# A nanobody against a Ruminococcus cyclic nucleotide-binding domain-containing protein

Target: MKFTLTVKKKLSNVEFGAAEPCTNVSPDGSFEADSLPFARRDCNAYVRAWCEGHGLKMRTQKDWAKNMRTKALEKQVMVQNGDKPETYVFVLEG

Starting nanobody, numbered sequentially along the chain: QVQLQESGGGLVQPGGSLRLSCAASGTLSSYKILGWYRQAPGKERELVASIFNDGSTHYAESVEGRFTISRDNVKNTLYLQMNSLKPEDTAMYYCRDIVHGSWGQGTQVTVSS

Predicted complex (target, then binder):
């Protein structure tokens, strides 16, 4: 089954930056997994590696939750970028 | 299973250059994110540089402009070119598959003052 992982930065309580592919997965963020549970497990590793590869220290994270409007699974991650806290939302579709 | 082997460390004068190599046990292009880390005595390991699947790179501020990460998929090798070396760059250097990799033995870089 084909899935896509993207990421967007939370700019404020009501505003997000543009969604970009998680290129640690592939150039367009797409990958294959046998099922949604396997894709979700693989994305936990991809999310951690994406943060680490950008020099971001993961502080807290929420479990994957379904966005009822888009039907995508979303994972909010709070990171430390040096002294600056930042929040990212990872979006899993498939 | 990811197995990566570091080499190329040594003793160098300030302002000098070294190139570290990291040989992969499998096909290098199959790794999602590769990185170089370093650990000085009494300090925690820190990310120095990373290279993503799409070829984009990230550098720690302390080494940006002086260090270059690259990969050679034909030779199946990751590199760290270190120029303008300073005593503060003295550390054990490790290469790693950031997604799933374990830590290797590392290669020592010593910049004598």

Every structure and binding outcome here is predicted by computation, not measured.

## CDR2 and neighboring CDR1

The first variant changes the binder's S to T at position 50, and computed binding goes down. In the template, the best design so far, S50 lies against target G53 and hydrogen-bonds to its backbone. The variant has no reliable docking arrangement, suggesting that there is little room for threonine's extra methyl group.

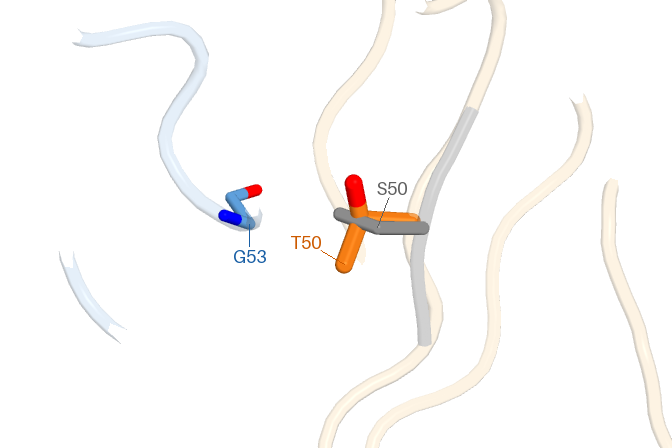
S to T at position 50, overlaid on the template's pose near target G53, with the old side chain gray, the new one orange and target residues blue. Dashes in these pictures mark polar contacts in a single prediction; the description keeps to bonds found in a majority of the models.

Changing F to W at position 52 and N to L at position 53 leaves computed binding about level. The larger ring keeps phenylalanine's contacts with target N24, G53 and H54 and adds target W50, while leucine gives up asparagine's faint contacts. Gains and losses elsewhere may cancel, and the template stays.

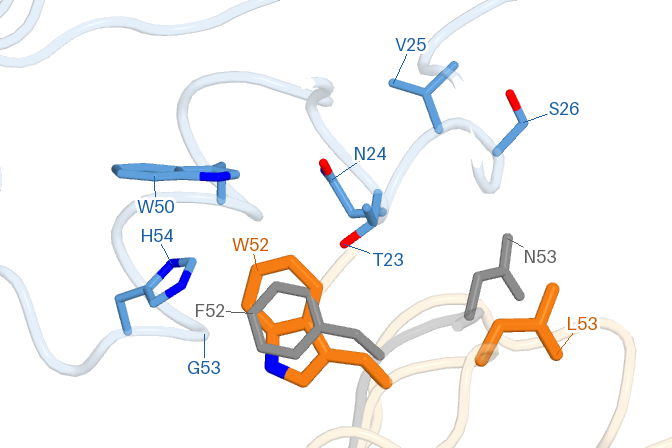
F to W at position 52 and N to L at position 53, with target T23 to S26, W50, G53 and H54.

With K to Y at position 32, in CDR1, computed binding holds steady. Lysine only grazes target N24 and V25, and tyrosine only grazes N24. The binder's I33 gains contact with target G53, to no evident benefit.

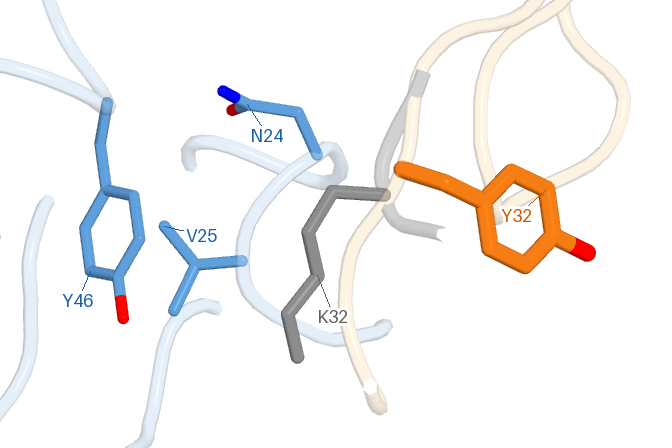
K to Y at position 32, with target N24, V25 and Y46.

K to P at position 32 also leaves computed binding essentially unchanged. Proline makes no lasting target contact, so this side chain probably contributes little. The template keeps K32.

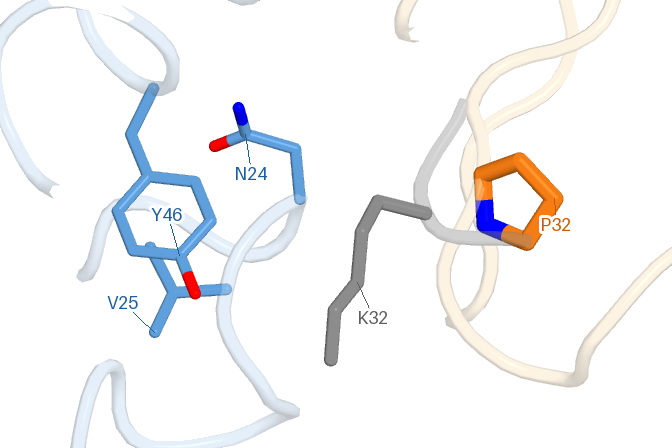
K to P at position 32, with target N24, V25 and Y46.

The next variant combines S to W at position 50 with F to G at position 52. Computed binding goes down, and the nanobody finds no dependable placement. Tryptophan could crowd target G53, while glycine removes the ring that covered target N24, G53 and H54. Either edit might be responsible.

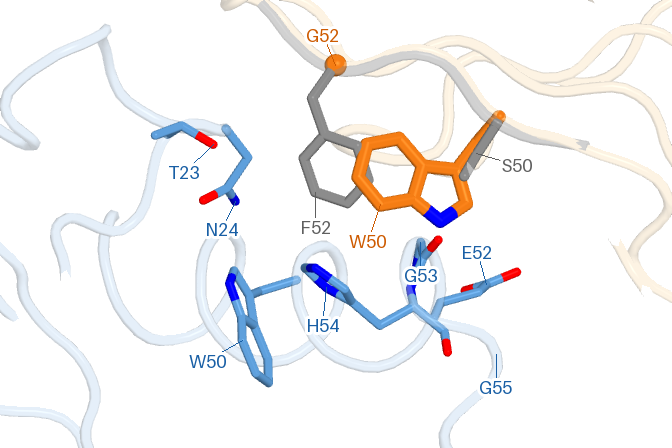
S to W at position 50 and F to G at position 52, overlaid on the template's pose near target N24, G53 and H54.

For I to L at position 33, in CDR1, computed binding goes up. Both side chains rest against target N24 and A49, but new backbone hydrogen bonds join binder N53 to target T23 and binder I98 to target R48. Leucine branches farther from the backbone, which may let the surrounding loops settle better. This variant becomes the template.

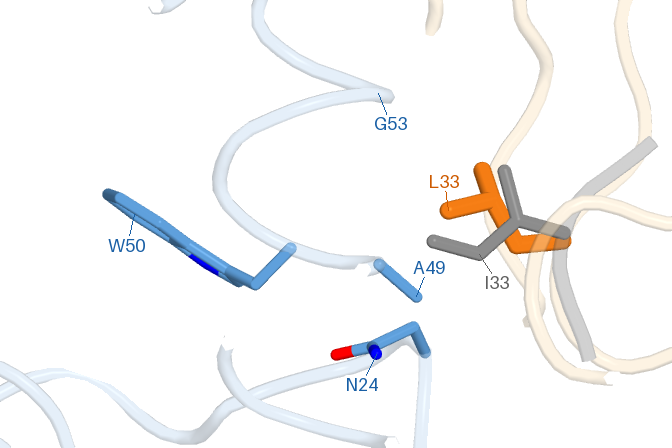
I to L at position 33, with target N24, A49, W50 and G53.

## CDR2 and the charged end of the interface

Pairing F to Y at position 52 with R to N at position 96 sends computed binding sharply down. No credible complex emerges. In the template, CDR3's R96 forms a salt bridge with target E52, which neutral asparagine cannot replace. Losing it is a plausible cause, although tyrosine's added hydroxyl near target N24, G53 and H54 could also interfere.

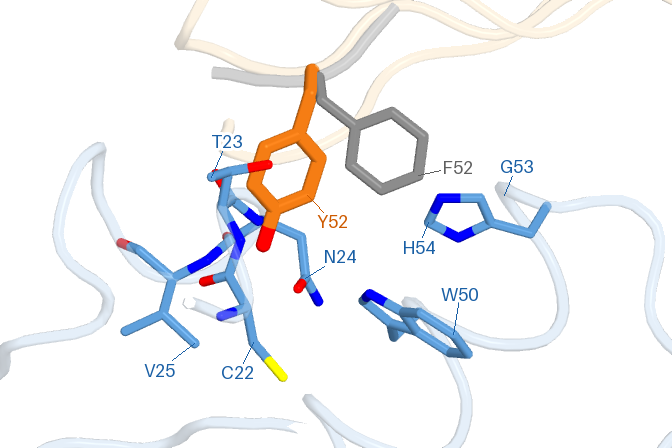
F to Y at position 52, overlaid on the template's pose near target N24, G53 and H54.

After D to S at position 54, computed binding goes down steeply. Serine still touches target T23, as aspartate does, but binder N53 loses its backbone hydrogen bond to T23 and binder H58 leaves target G55. Aspartate may help hold CDR2 in shape, so the template retains it.

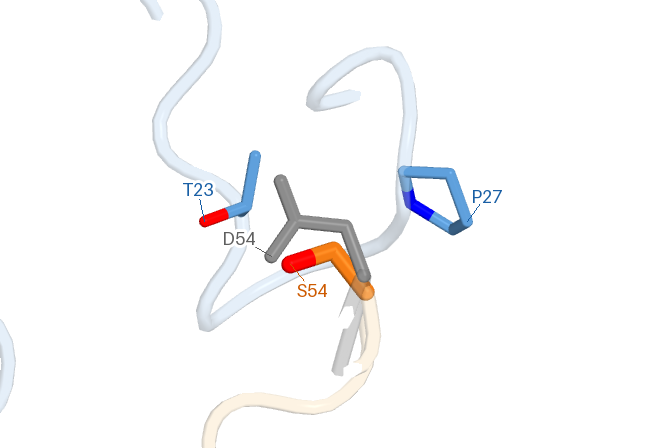
D to S at position 54, with target T23 and P27.

Two CDR3 edits come next, R to K at position 96 and G to D at position 101, and computed binding goes up. Lysine preserves the salt bridge with target E52 and, like arginine, sits near the positive target R48. Aspartate brushes R48, where glycine had no steady contact, while binder V99 loses touch with target A49. The added negative charge may ease repulsion, but the credit cannot be divided. Both edits enter the template.

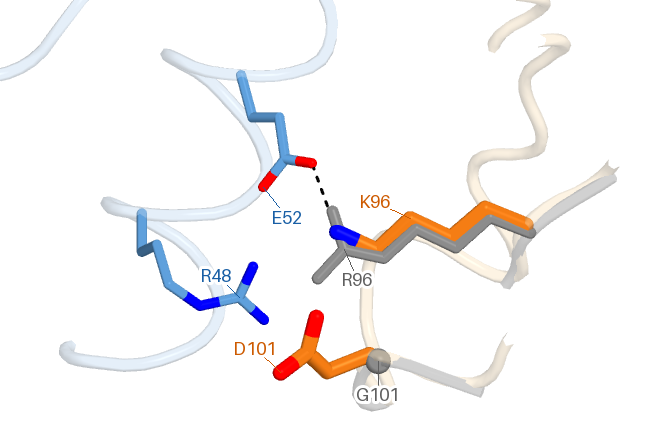
R to K at position 96 and G to D at position 101, with target R48 and E52.

## Around target N24 and G53

Computed binding goes far down with L to I at position 33 and N to G at position 53. Leucine in this template reaches target N24, A49 and G53, whereas isoleucine misses G53. Glycine drops asparagine's light contacts with the target's T23 to P27 loop. Binder L47 also leaves target G53, and binder F52 leaves target N24. Undoing the earlier leucine edit probably contributes, though a more flexible CDR2 may too.

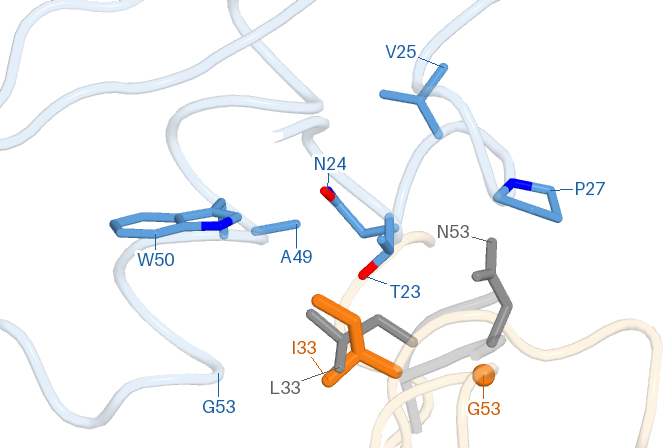
L to I at position 33 and N to G at position 53, with target T23, N24, P27, A49 and G53.

S to P at position 50, together with D to A at position 101, brings computed binding down heavily. The binding geometry becomes uncertain. Proline lacks the hydroxyl that bonded to target G53 and may distort the strand, while alanine removes the charge near target R48. The result fits a need for serine but does not isolate it.

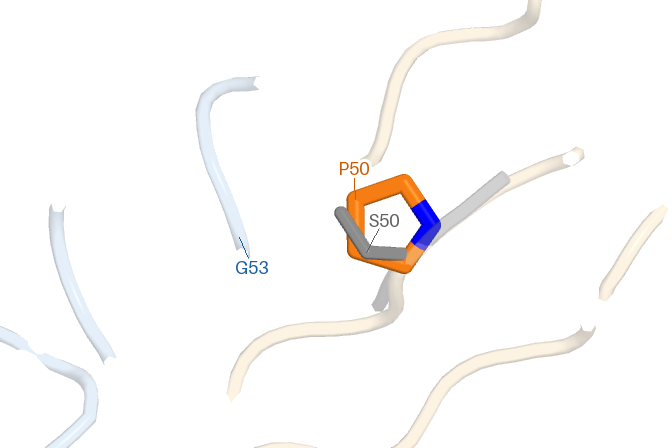
S to P at position 50, with target G53.

With L to F at position 33, computed binding goes up substantially. The ring meets the same target residues, N24, A49 and G53, and its broad face may fill the space over these small side chains more completely. CDR2 engages further: binder F52 reaches target T23, and binder N53 hydrogen-bonds to the backbone of target N24 and rests against P27. Binder H58 leaves target G55, apparently at little cost. The template now carries F33.

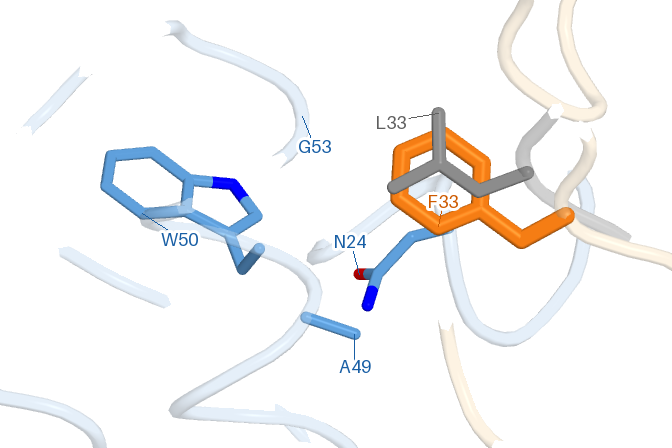
L to F at position 33, with target N24, A49, W50 and G53.

The following variant has F to I at position 33 and D to E at position 101, and computed binding goes down markedly. Isoleucine loses target G53, as does binder L47, and binder Y31 leaves target S26 and P27. The longer glutamate forms a salt bridge with target R48, whereas aspartate sat near the like-charged target E52. That attractive new pairing is not enough to rescue the variant.

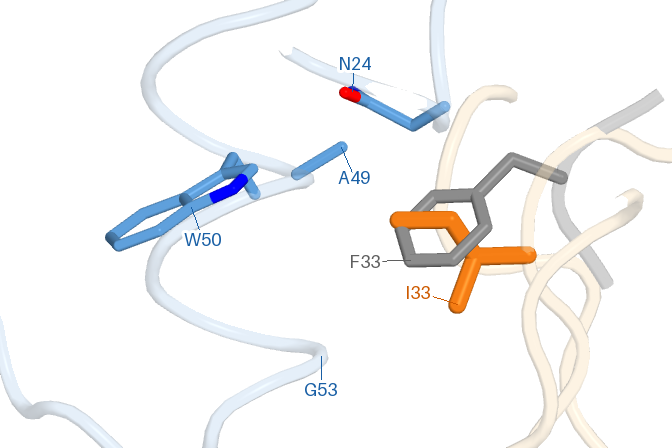
F to I at position 33, with target N24, A49, W50 and G53.

S to P at position 56, in CDR2, takes computed binding a long way down. Serine only skims target T23, yet the variant cannot be placed with any certainty. Direct contacts do not explain this; proline may restrict a backbone shape that the loop needs.

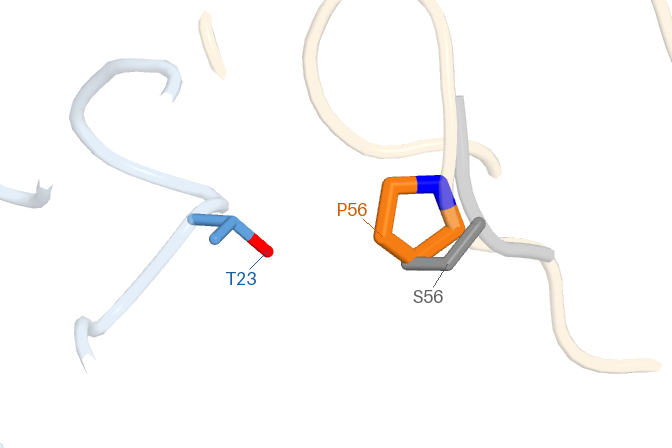
S to P at position 56, overlaid on the template's pose near target T23.

When F to I at position 33 is the only edit, computed binding goes down sharply. Isoleucine keeps target N24 and A49 but falls short of G53, and binder Y31 and L47 lose the same contacts as in the paired variant. This edit is therefore sufficient for a large predicted loss, leaving the merit of glutamate at position 101 unresolved.

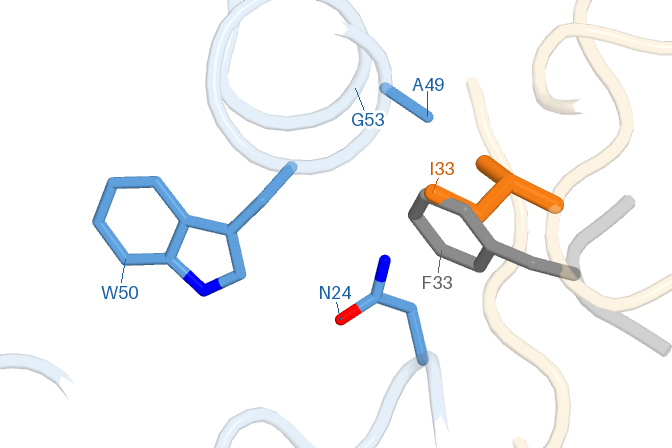
F to I at position 33, with target N24, A49, W50 and G53.

F to D at position 33 also drives computed binding far down. Aspartate hydrogen-bonds to target N24 but abandons A49 and G53, and binder Y31, L47 and F52 all lose contacts. A short, charged side chain seems a poor substitute for broad nonpolar coverage, so F33 stays.

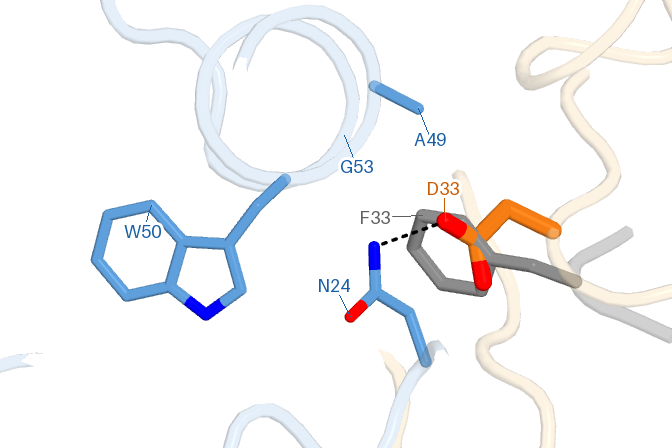
F to D at position 33, with target N24, A49, W50 and G53.

## The target loop and helix

For N to H at position 53, computed binding is about the same. Histidine keeps the backbone-to-backbone bond with target T23 and the hydrogen bond to target N24's backbone. It lies along the loop from T23 to P27, but lacks asparagine's additional bond to T23. The exchange appears even, and the template keeps N53.

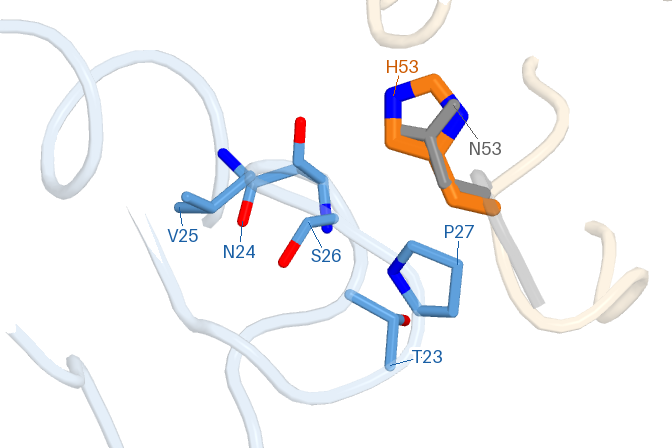
N to H at position 53, with target T23, N24, V25, S26 and P27.

Changing I to W at position 98, in CDR3, makes computed binding go down greatly. Tryptophan retains target A49 and E52, adds G53 and hydrogen-bonds to E52. However, the backbone bond to target R48 disappears, along with binder F33's contact with target G53, Y31's with target P27 and D54's hydrogen bond to target T23. The bulky ring probably displaces its neighbors, and the template keeps I98.

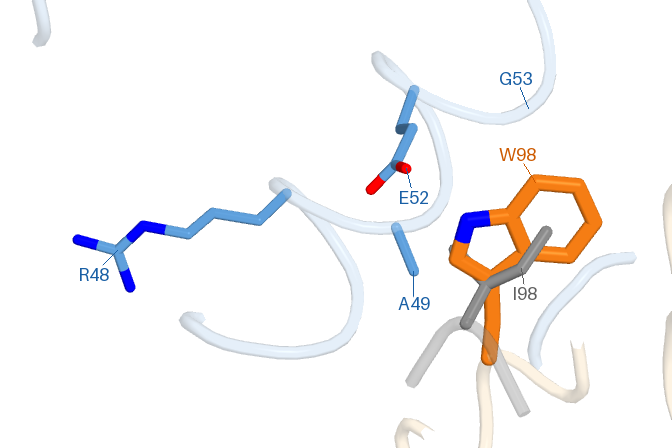
I to W at position 98, with target R48, A49, E52 and G53.

## What the target wants

The best design carries I to F at position 33, R to K at position 96 and G to D at position 101. Its computed binding is far above the starting nanobody's, and its interface is predicted with confidence.

Final sequence: QVQLQESGGGLVQPGGSLRLSCAASGTLSSYKFLGWYRQAPGKERELVASIFNDGSTHYAESVEGRFTISRDNVKNTLYLQMNSLKPEDTAMYYCKDIVHDSWGQGTQVTVSS

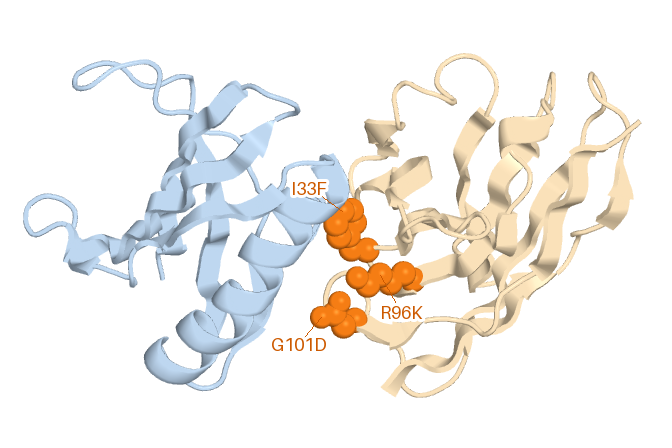
The final complex, with the target pale blue, the binder pale orange and side chains that differ from the start as orange spheres.

The predictions favor a broad hydrophobic side chain at binder position 33, spanning target N24, A49 and G53. Phenylalanine does best, leucine beats isoleucine, and aspartate fares poorly. Nearby, they favor small S50 bonding to target G53's backbone and an aromatic residue at position 52.

Along the target's T23 to P27 loop, the favored binder has Y31 for packing, asparagine or histidine at position 53 for hydrogen bonds, and D54. Position 32 tolerates quite different side chains.

At the target helix, the modelled interface pairs target E52 with a positive residue at binder position 96 and a hydrogen bond from framework Y37. Aliphatic I98 and V99 cover target A49 while their backbones bond to target R48. K96 and D101 are favored as a pair.

The predictions argue against enlarging binder positions 50 or 98, serine at 54 and proline at 56. Removing the charge at 96 is also suspect. A new hydrogen bond or salt bridge is not expected to make up for disturbed packing around target G53.